Client: The site on this DUF1579 domain-containing protein from Planctomycetota mixes aromatic side chains on strands with polar, charged loops. How can a nanobody cover the greasy parts while satisfying the polar ones?

The target: MDPDKPDRSEGAITASGNAVLYRWSHGGKEHNGKMEFAGQPAALRASWVDTFHAAEGLTLHGFLQHGVMHLFGTYPAGNGVEWGWQIEVDTRDRESFGLRMFNVVPAEGPVPAVALLATR

The starting nanobody: EVQLVESGGGLVQTGDSLRLSCAASGSISNVRFVAWFRQAPGKQRELVARVIGDDDPKYADFAKVRFTISRDTAKQTVYLQMSSLRPEDTAVYYCAVAGPPRVYWGQGTQVTVSS

The predicted pose of the binder on its target:
Amino acid sequence: MDPDKPDRSEGAITASGNAVLYRWSHGGKEHNGKMEFAGQPAALRASWVDTFHAAEGLTLHGFLQHGVMHLFGTYPAGNGVEWGWQIEVDTRDRESFGLRMFNVVPAEGPVPAVALLATR
Amino acid sequence: EVQLVESGGGLVQTGDSLRLSCAASGSISNVRFVAWFRQAPGKQRELVARVIGDDDPKYADFAKVRFTISRDTAKQTVYLQMSSLRPEDTAVYYCAVAGPPRVYWGQGTQVTVSS
């Protein structure tokens, strides 16, 4: 996935701003995801479910800065080792929101995985 | 779902060469991280070589001169060419691909290098 050429799709942000929902396609299949947010701008918690990426859900923690949520979580990568997953949710535009996700690989750091622009 | 199967390991002598193969079932065209790792007895699994997207490969220091990672996307296969093998290269070698917050590993192939 090229971070400079995001996929485009449809999405929504709840009225309270406590969740985003989005659709996307991969390999000809339709998928969808939801992120629910809680906590304070300096100490966010997010629950993320995505039918392709995170069907069993992933909990992330982070913060809100300048209209962009920065979230980080870990997932089991096998053999007792965890790798990182980083999400940026950019809600600064009134008619869309951006999702950027990174697979955080030990010793390599963030590797771009998802770039999505969802029209509200 | 991606399944990975490594092959090409075996028992060899110091100085020999081996080519490891990793065949993927299912598409890996959307996967940006492709790598070989190894794990010697009693040690943690360590990176040998990796490719991110279309970038040039990177290698662990012990592998820079002697090993070459390559990828054939048409065959959905990843390779590790190993030359000038040494006893300290003895390990189980694992192929890995990562994209979603999930890493797919093969079962591993044993490489044993005798003196």

Consultant: The structures and binding outcomes here are computational estimates, not measurements. Numbering is sequential along each chain, not by an antibody scheme. Initially, the binder's CDR3 lies against the target's W48, F52, H53, Y75, W83 and W85. CDR1 reaches the target's H26, and CDR2 pairs R50 with the target's E108.

Client: After R102L+V103Y in CDR3, does binding go down?

Consultant: Yes, predicted binding falls. Binder R102 only grazes the target's Y75, but V103 nestles against Y75, A77 and W83. The variant has no reliable pose. Tyrosine may crowd valine's spot, though either substitution could be responsible.

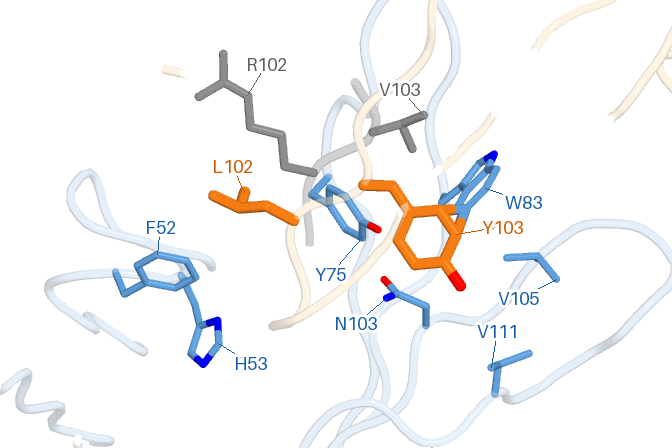
R102L+V103Y near target F52, H53, Y75 and W83, with old side chains gray, new ones orange and target residues blue. Each close-up shows one of several predicted models, with close polar atoms joined by dashes; the text counts only contacts that most of the models share.

Client: How does F33Y+I52L affect the bound state?

Consultant: It is predicted to be stabilised, making this the current lead. CDR1 position 33 still meets the target's W83 and V105, and CDR2 position 52 still meets V111. Both keep their hydrophobic bulk, and the unchanged contacts don't explain the gain.

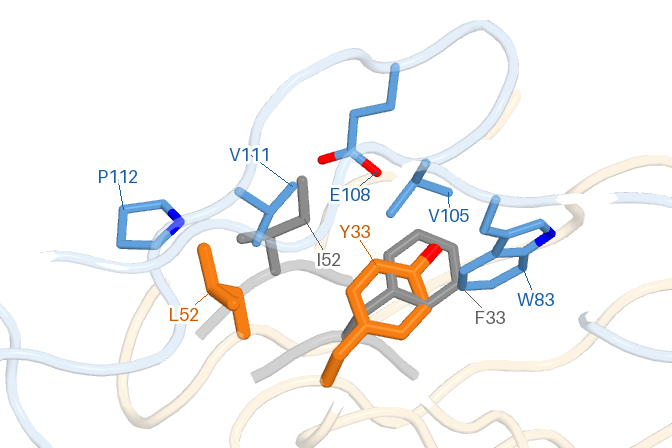
F33Y+I52L beside target W83, V105 and V111.

Client: Claim: R32A+P101G beats the current lead. Agree?

Consultant: Disagree; it is predicted to bind worse. In CDR1, A32 loses arginine's contact with the target's P3. In CDR3, proline sits among the target's W48, H53, Y75 and W85, whereas glycine merely brushes Y75 and P76, and the pose shifts. That aromatic pocket probably needs some side chain.

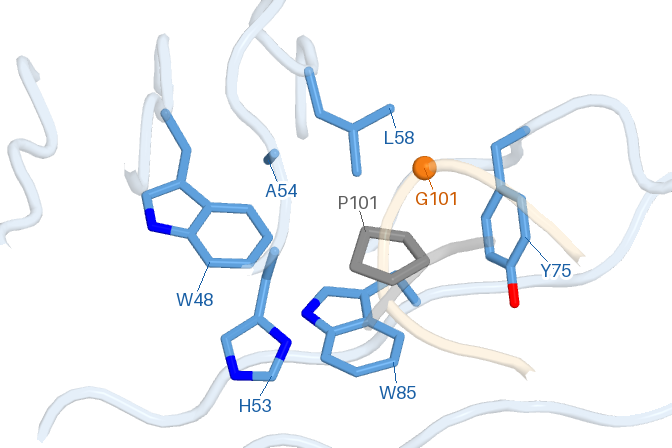
P101G with target W48, H53, Y75 and W85.

Client: Does R50Y+V103L lower binding?

Consultant: Yes, sharply, in the prediction. Binder position 50 loses its salt bridge to the target's E108, and the nanobody docks differently, with Y50 hydrogen-bonding to the target's H70 and E88. L103 makes only glancing contacts. Lost charge pairing and added bulk are both plausible causes.

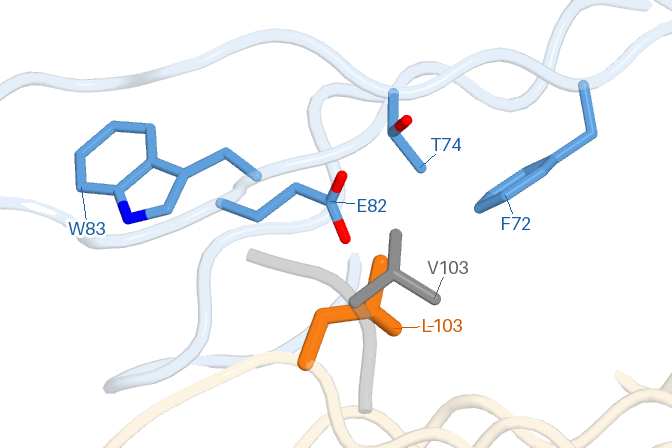
V103L in overlaid poses, near target F72, T74, E82 and W83.

Client: What does K58H+P101Q do to the bound state?

Consultant: Its predicted stability barely changes, so the lead stays. CDR2's H58 lies closer against the target's E108 than lysine does. Q101 keeps the target's Y75 and W85 and adds a backbone hydrogen bond to N103, but loses W48 and H53. These changes may cancel.

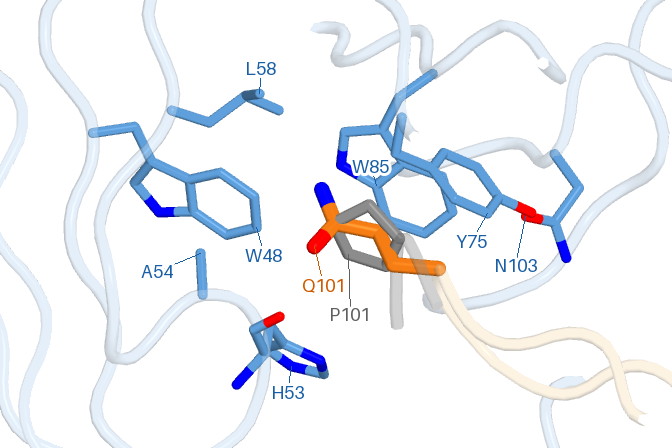
P101Q among target W48, H53, Y75, W85 and N103.

Client: I propose that R32I+V103R binds better.

Consultant: No, it is predicted to be far worse, with no dependable pose. It replaces the arginine touching the target's P3 and puts a long, charged chain where valine meets Y75, A77 and W83. Burying charge there would probably be costly.

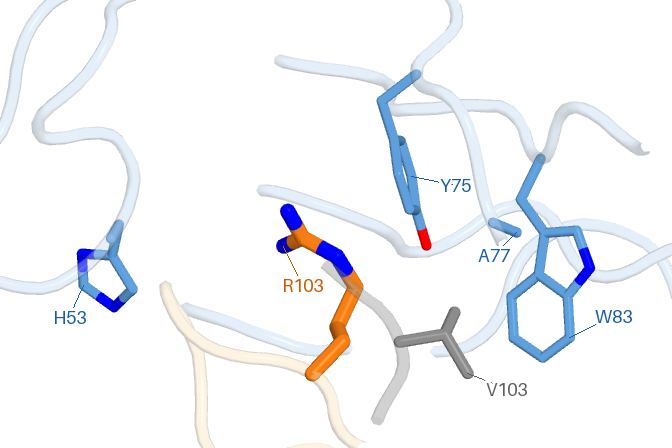
V103R laid onto the lead's pose, beside target Y75, A77 and W83.

Client: Is binding reduced by Y33K+P101M?

Consultant: Yes, predicted binding drops steeply, and no convincing pose emerges. Lysine replaces a ring resting on the target's W83 and V105, while methionine replaces the proline in the aromatic pocket. Charge may suit that first surface poorly, but the effects aren't separable.

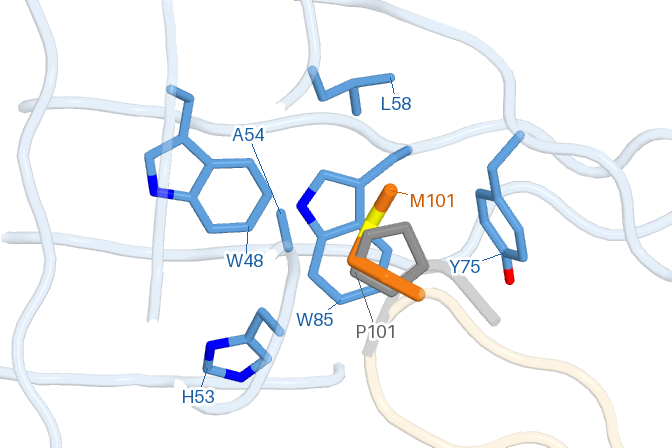
P101M with target W48, H53, Y75 and W85.

Client: How would you characterise the impact of N30R+P101L?

Consultant: The modelled bound state is about as stable, so neither is kept. CDR1's R30 preserves asparagine's hydrogen bond to the target's H26 and also reaches F52. L101 trades the target's H53 for A54 and L58. The pocket apparently accommodates leucine, without a net gain for this pair.

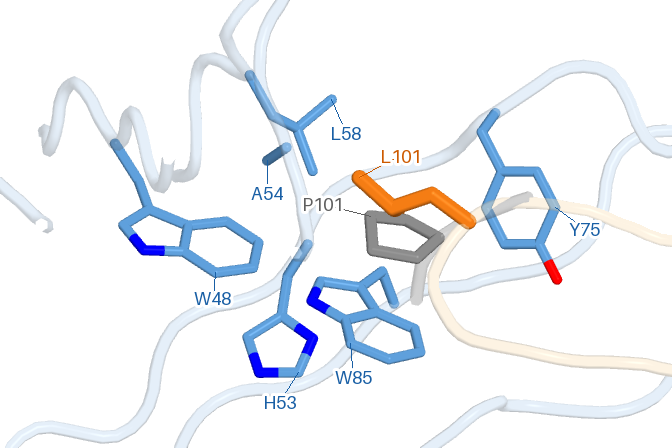
P101L among target W48, A54, L58, Y75 and W85.

Client: Claim: V31I+P101A improves on the current lead.

Consultant: Agreed; it is predicted to bind far better and becomes the lead. A101 retains all four of proline's pocket contacts and adds backbone hydrogen bonds to the target's H53 and N103. Unlike proline, alanine has a backbone NH to donate, which may help. Binder P100 gains the target's W24 and V114 while leaving H53. CDR1 position 31 goes from no stable contact to brushing the target's H26, and may share the credit.

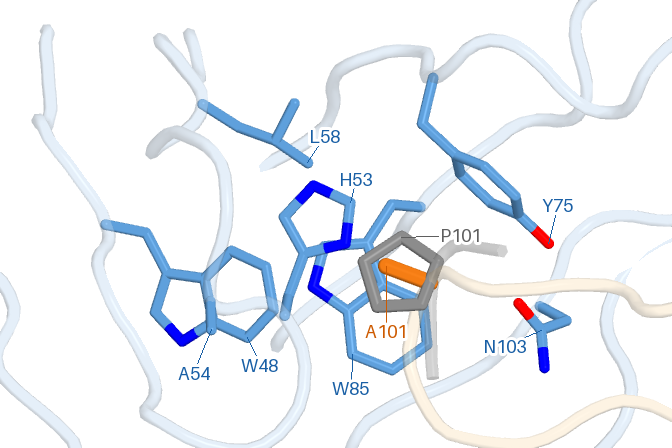
P101A with target W48, H53, Y75, W85 and N103.

Client: After V34L+K58R, does binding fall?

Consultant: No, predicted binding rises, and this becomes the lead. Binder position 34 has no lasting target contact either way, and R58 loses lysine's contact with the target's E108. Meanwhile, binder N30 gains the target's W24, I31 gains F52, and R32 leaves M1. The benefit may come indirectly, through CDR1 settling differently.

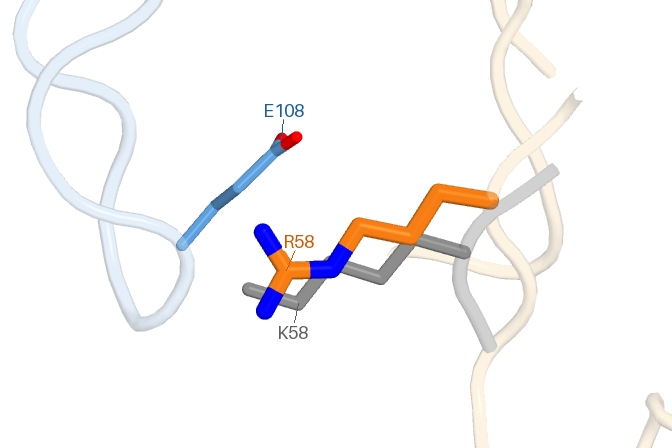
K58R near target E108.

Client: What is the effect of N30T+R32L on the bound state?

Consultant: It is predicted to be destabilised. Binder N30 touches the target's W24, S25 and H26 and hydrogen-bonds to the backbone of H26 and K29; the shorter threonine keeps none of this. L32 still meets H26, as arginine does, so losing the amide is the likelier cause.

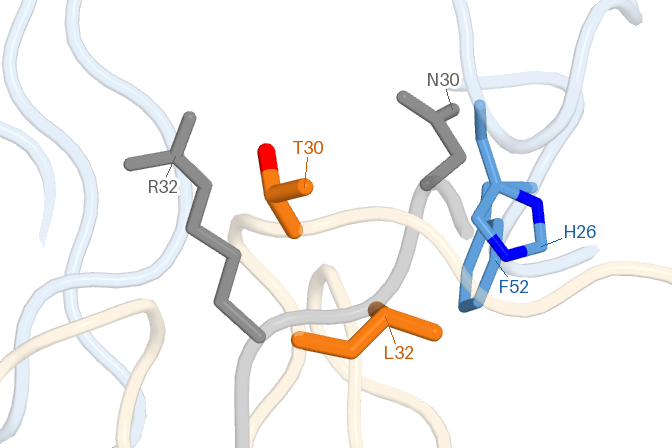
N30T+R32L in overlaid poses, near target H26 and F52.

Client: Suppose I call R32Y+D54E a better binder.

Consultant: The prediction says worse. Y32 gives up the target's H26 and only skims P112, while CDR2 position 54 has no steady contact with either acid. Binder N30 also loses the target's W24, and L52 loses P112. The rigid ring may fit less well than flexible arginine.

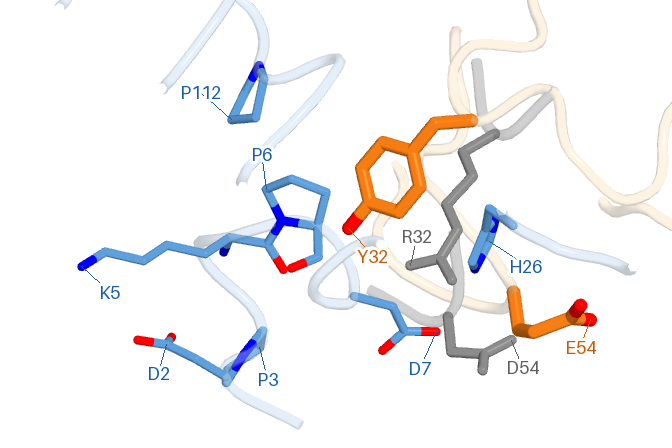
R32Y+D54E near target D7, H26 and P112.

Client: Does R58F+R102S weaken binding?

Consultant: Yes, greatly, as modelled. F58 gains contact with the target's E108. But in the lead, R102 lies against the target's F52 and H53 and hydrogen-bonds to F52's backbone; serine keeps only H53. Two CDR1 contacts also vanish. Arginine's reach probably matters here.

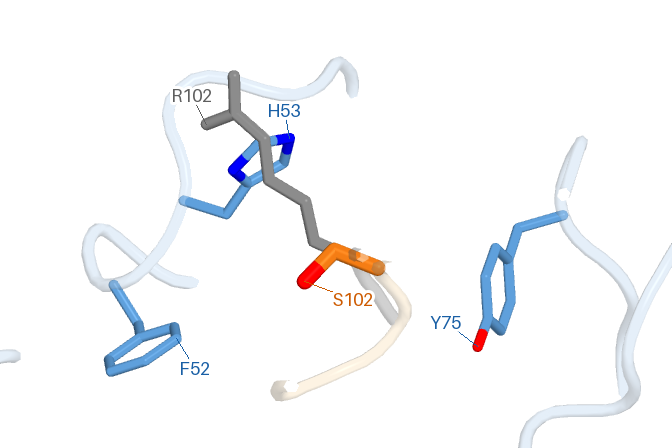
R102S beside target F52, H53 and Y75.

Client: How does the bound state respond to R32D+R50Y?

Consultant: It is strongly destabilised in the prediction, with no trustworthy pose. The binder loses the arginines that meet the target's H26 and E108. The salt bridge becomes impossible, and aspartate might also be repelled by the target's nearby D7.

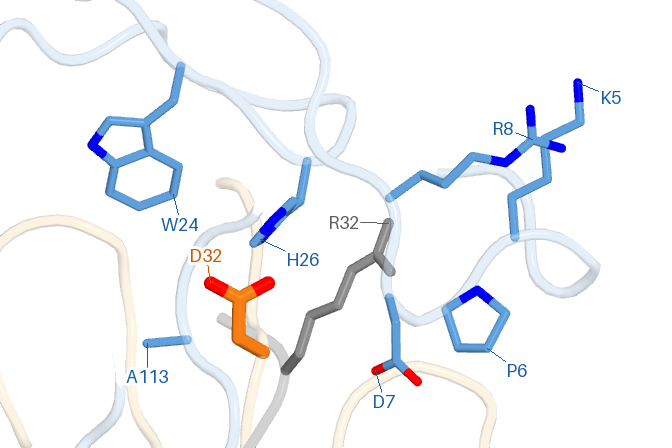
R32D laid onto the lead's pose, near target D7, R8 and H26.

Client: Claim: I31V+A101P outperforms the current lead.

Consultant: Disagree; predicted binding is worse. V31 keeps the target's F52 and adds W24, but P101 loses alanine's backbone hydrogen bonds and only grazes the target's H53, Y75 and P76 as the pose shifts. That points toward alanine, although both positions again change together.

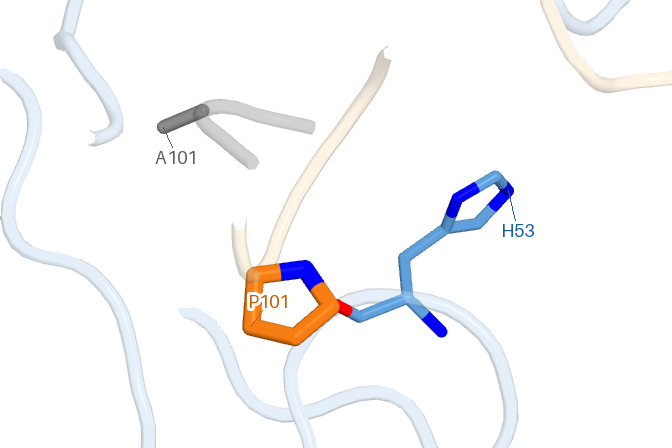
A101P in overlaid poses, beside target H53.

Client: With R32V+R102G, does binding decline?

Consultant: Yes, predicted binding collapses, and the pose is unresolved. Valine replaces the arginine against the target's H26, and glycine removes the side chain holding F52 and H53. Glycine may also loosen CDR3.

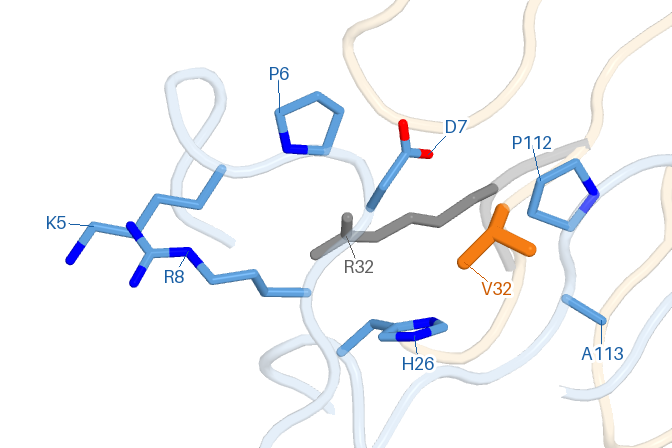
R32V laid onto the lead's pose, near target D7, H26 and P112.

Client: What is the impact of D54E+V103Y?

Consultant: The computed bound state is greatly destabilised, with no credible pose. Binder D54 has no steady target contact, whereas V103 fits against the target's Y75 and W83. Every variant enlarging that valine fares worse, suggesting limited room.

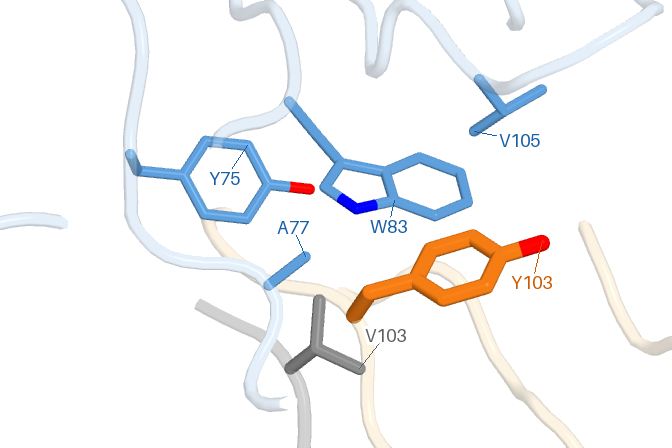
V103Y beside target Y75, A77 and W83.

Client: Would you agree that R50K+R102Q binds better?

Consultant: No, it is expected to bind worse. K50 preserves the salt bridge to the target's E108. Q102 still touches the target's F52 but loses H53 and the backbone hydrogen bond, which seems the likelier cost.

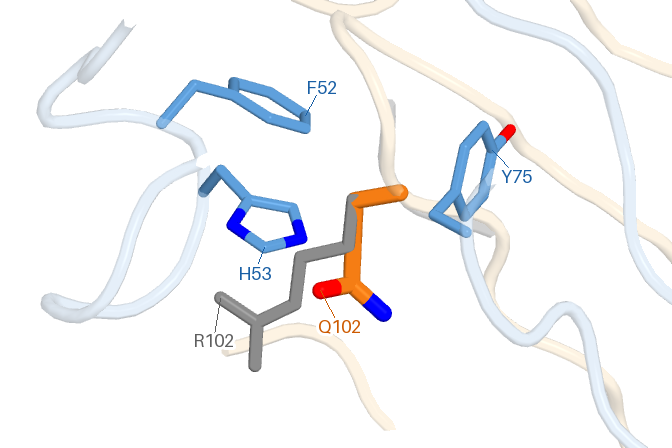
R102Q beside target F52, H53 and Y75.

Client: Does A98G+G99L in CDR3 bring binding down?

Consultant: Yes, by a large predicted margin. G98 loses alanine's light touch on the target's W83. L99 keeps the backbone hydrogen bond to the target's N103 and reaches F52, but binder I31 loses F52, N30 loses W24 and Y33 loses V105. Leucine may be displacing CDR1.

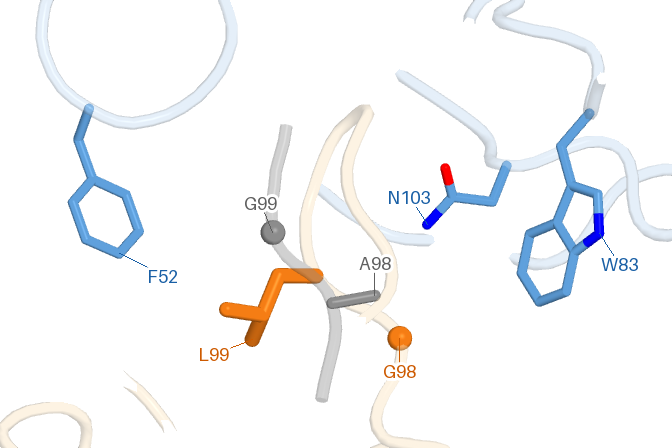
A98G+G99L near target F52, W83 and N103.

Client: Which design is best overall?

Consultant: The one carrying V31I+F33Y+V34L+I52L+K58R+P101A. It has a confidently modelled interface and is predicted to bind far better than the start.

Its sequence: EVQLVESGGGLVQTGDSLRLSCAASGSISNIRYLAWFRQAPGKQRELVARVLGDDDPRYADFAKVRFTISRDTAKQTVYLQMSSLRPEDTAVYYCAVAGPARVYWGQGTQVTVSS

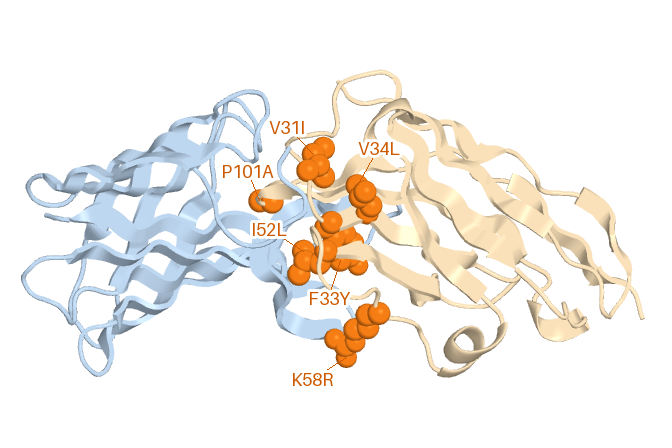
The whole final complex, target pale blue and binder pale orange, with side chains that differ from the start as orange spheres.

Client: So what does this target want?

Consultant: Substitutions come in pairs, so individual preferences are inferences. The predictions favor a compact CDR3 against the target's aromatics: G99 bonding through its backbone to the target's N103, P100 against W24, W48, F52, W85 and V114, and A101 in the pocket with its backbone free to hydrogen-bond. Binder R102 supplies the reach to hold the target's F52 and H53, and V103 a small hydrophobic group against Y75 and W83.

Around that core, they favor the binder's N30 amide bonding to the target's H26 loop, I31 on F52, R32 on H26, the Y33 ring on V105 and V111 with a hydrogen bond to E108, and aliphatic L52 on V111 and P112. Binder position 50 appears to need a positive charge facing E108. The framework's F37 and W105 cover the target's W83.

On the binder, the predictions argue against bulk at 99 or 103, charge at 33 or 103, glycine at 101, restoring proline there, and replacing the arginine at 32 or 102.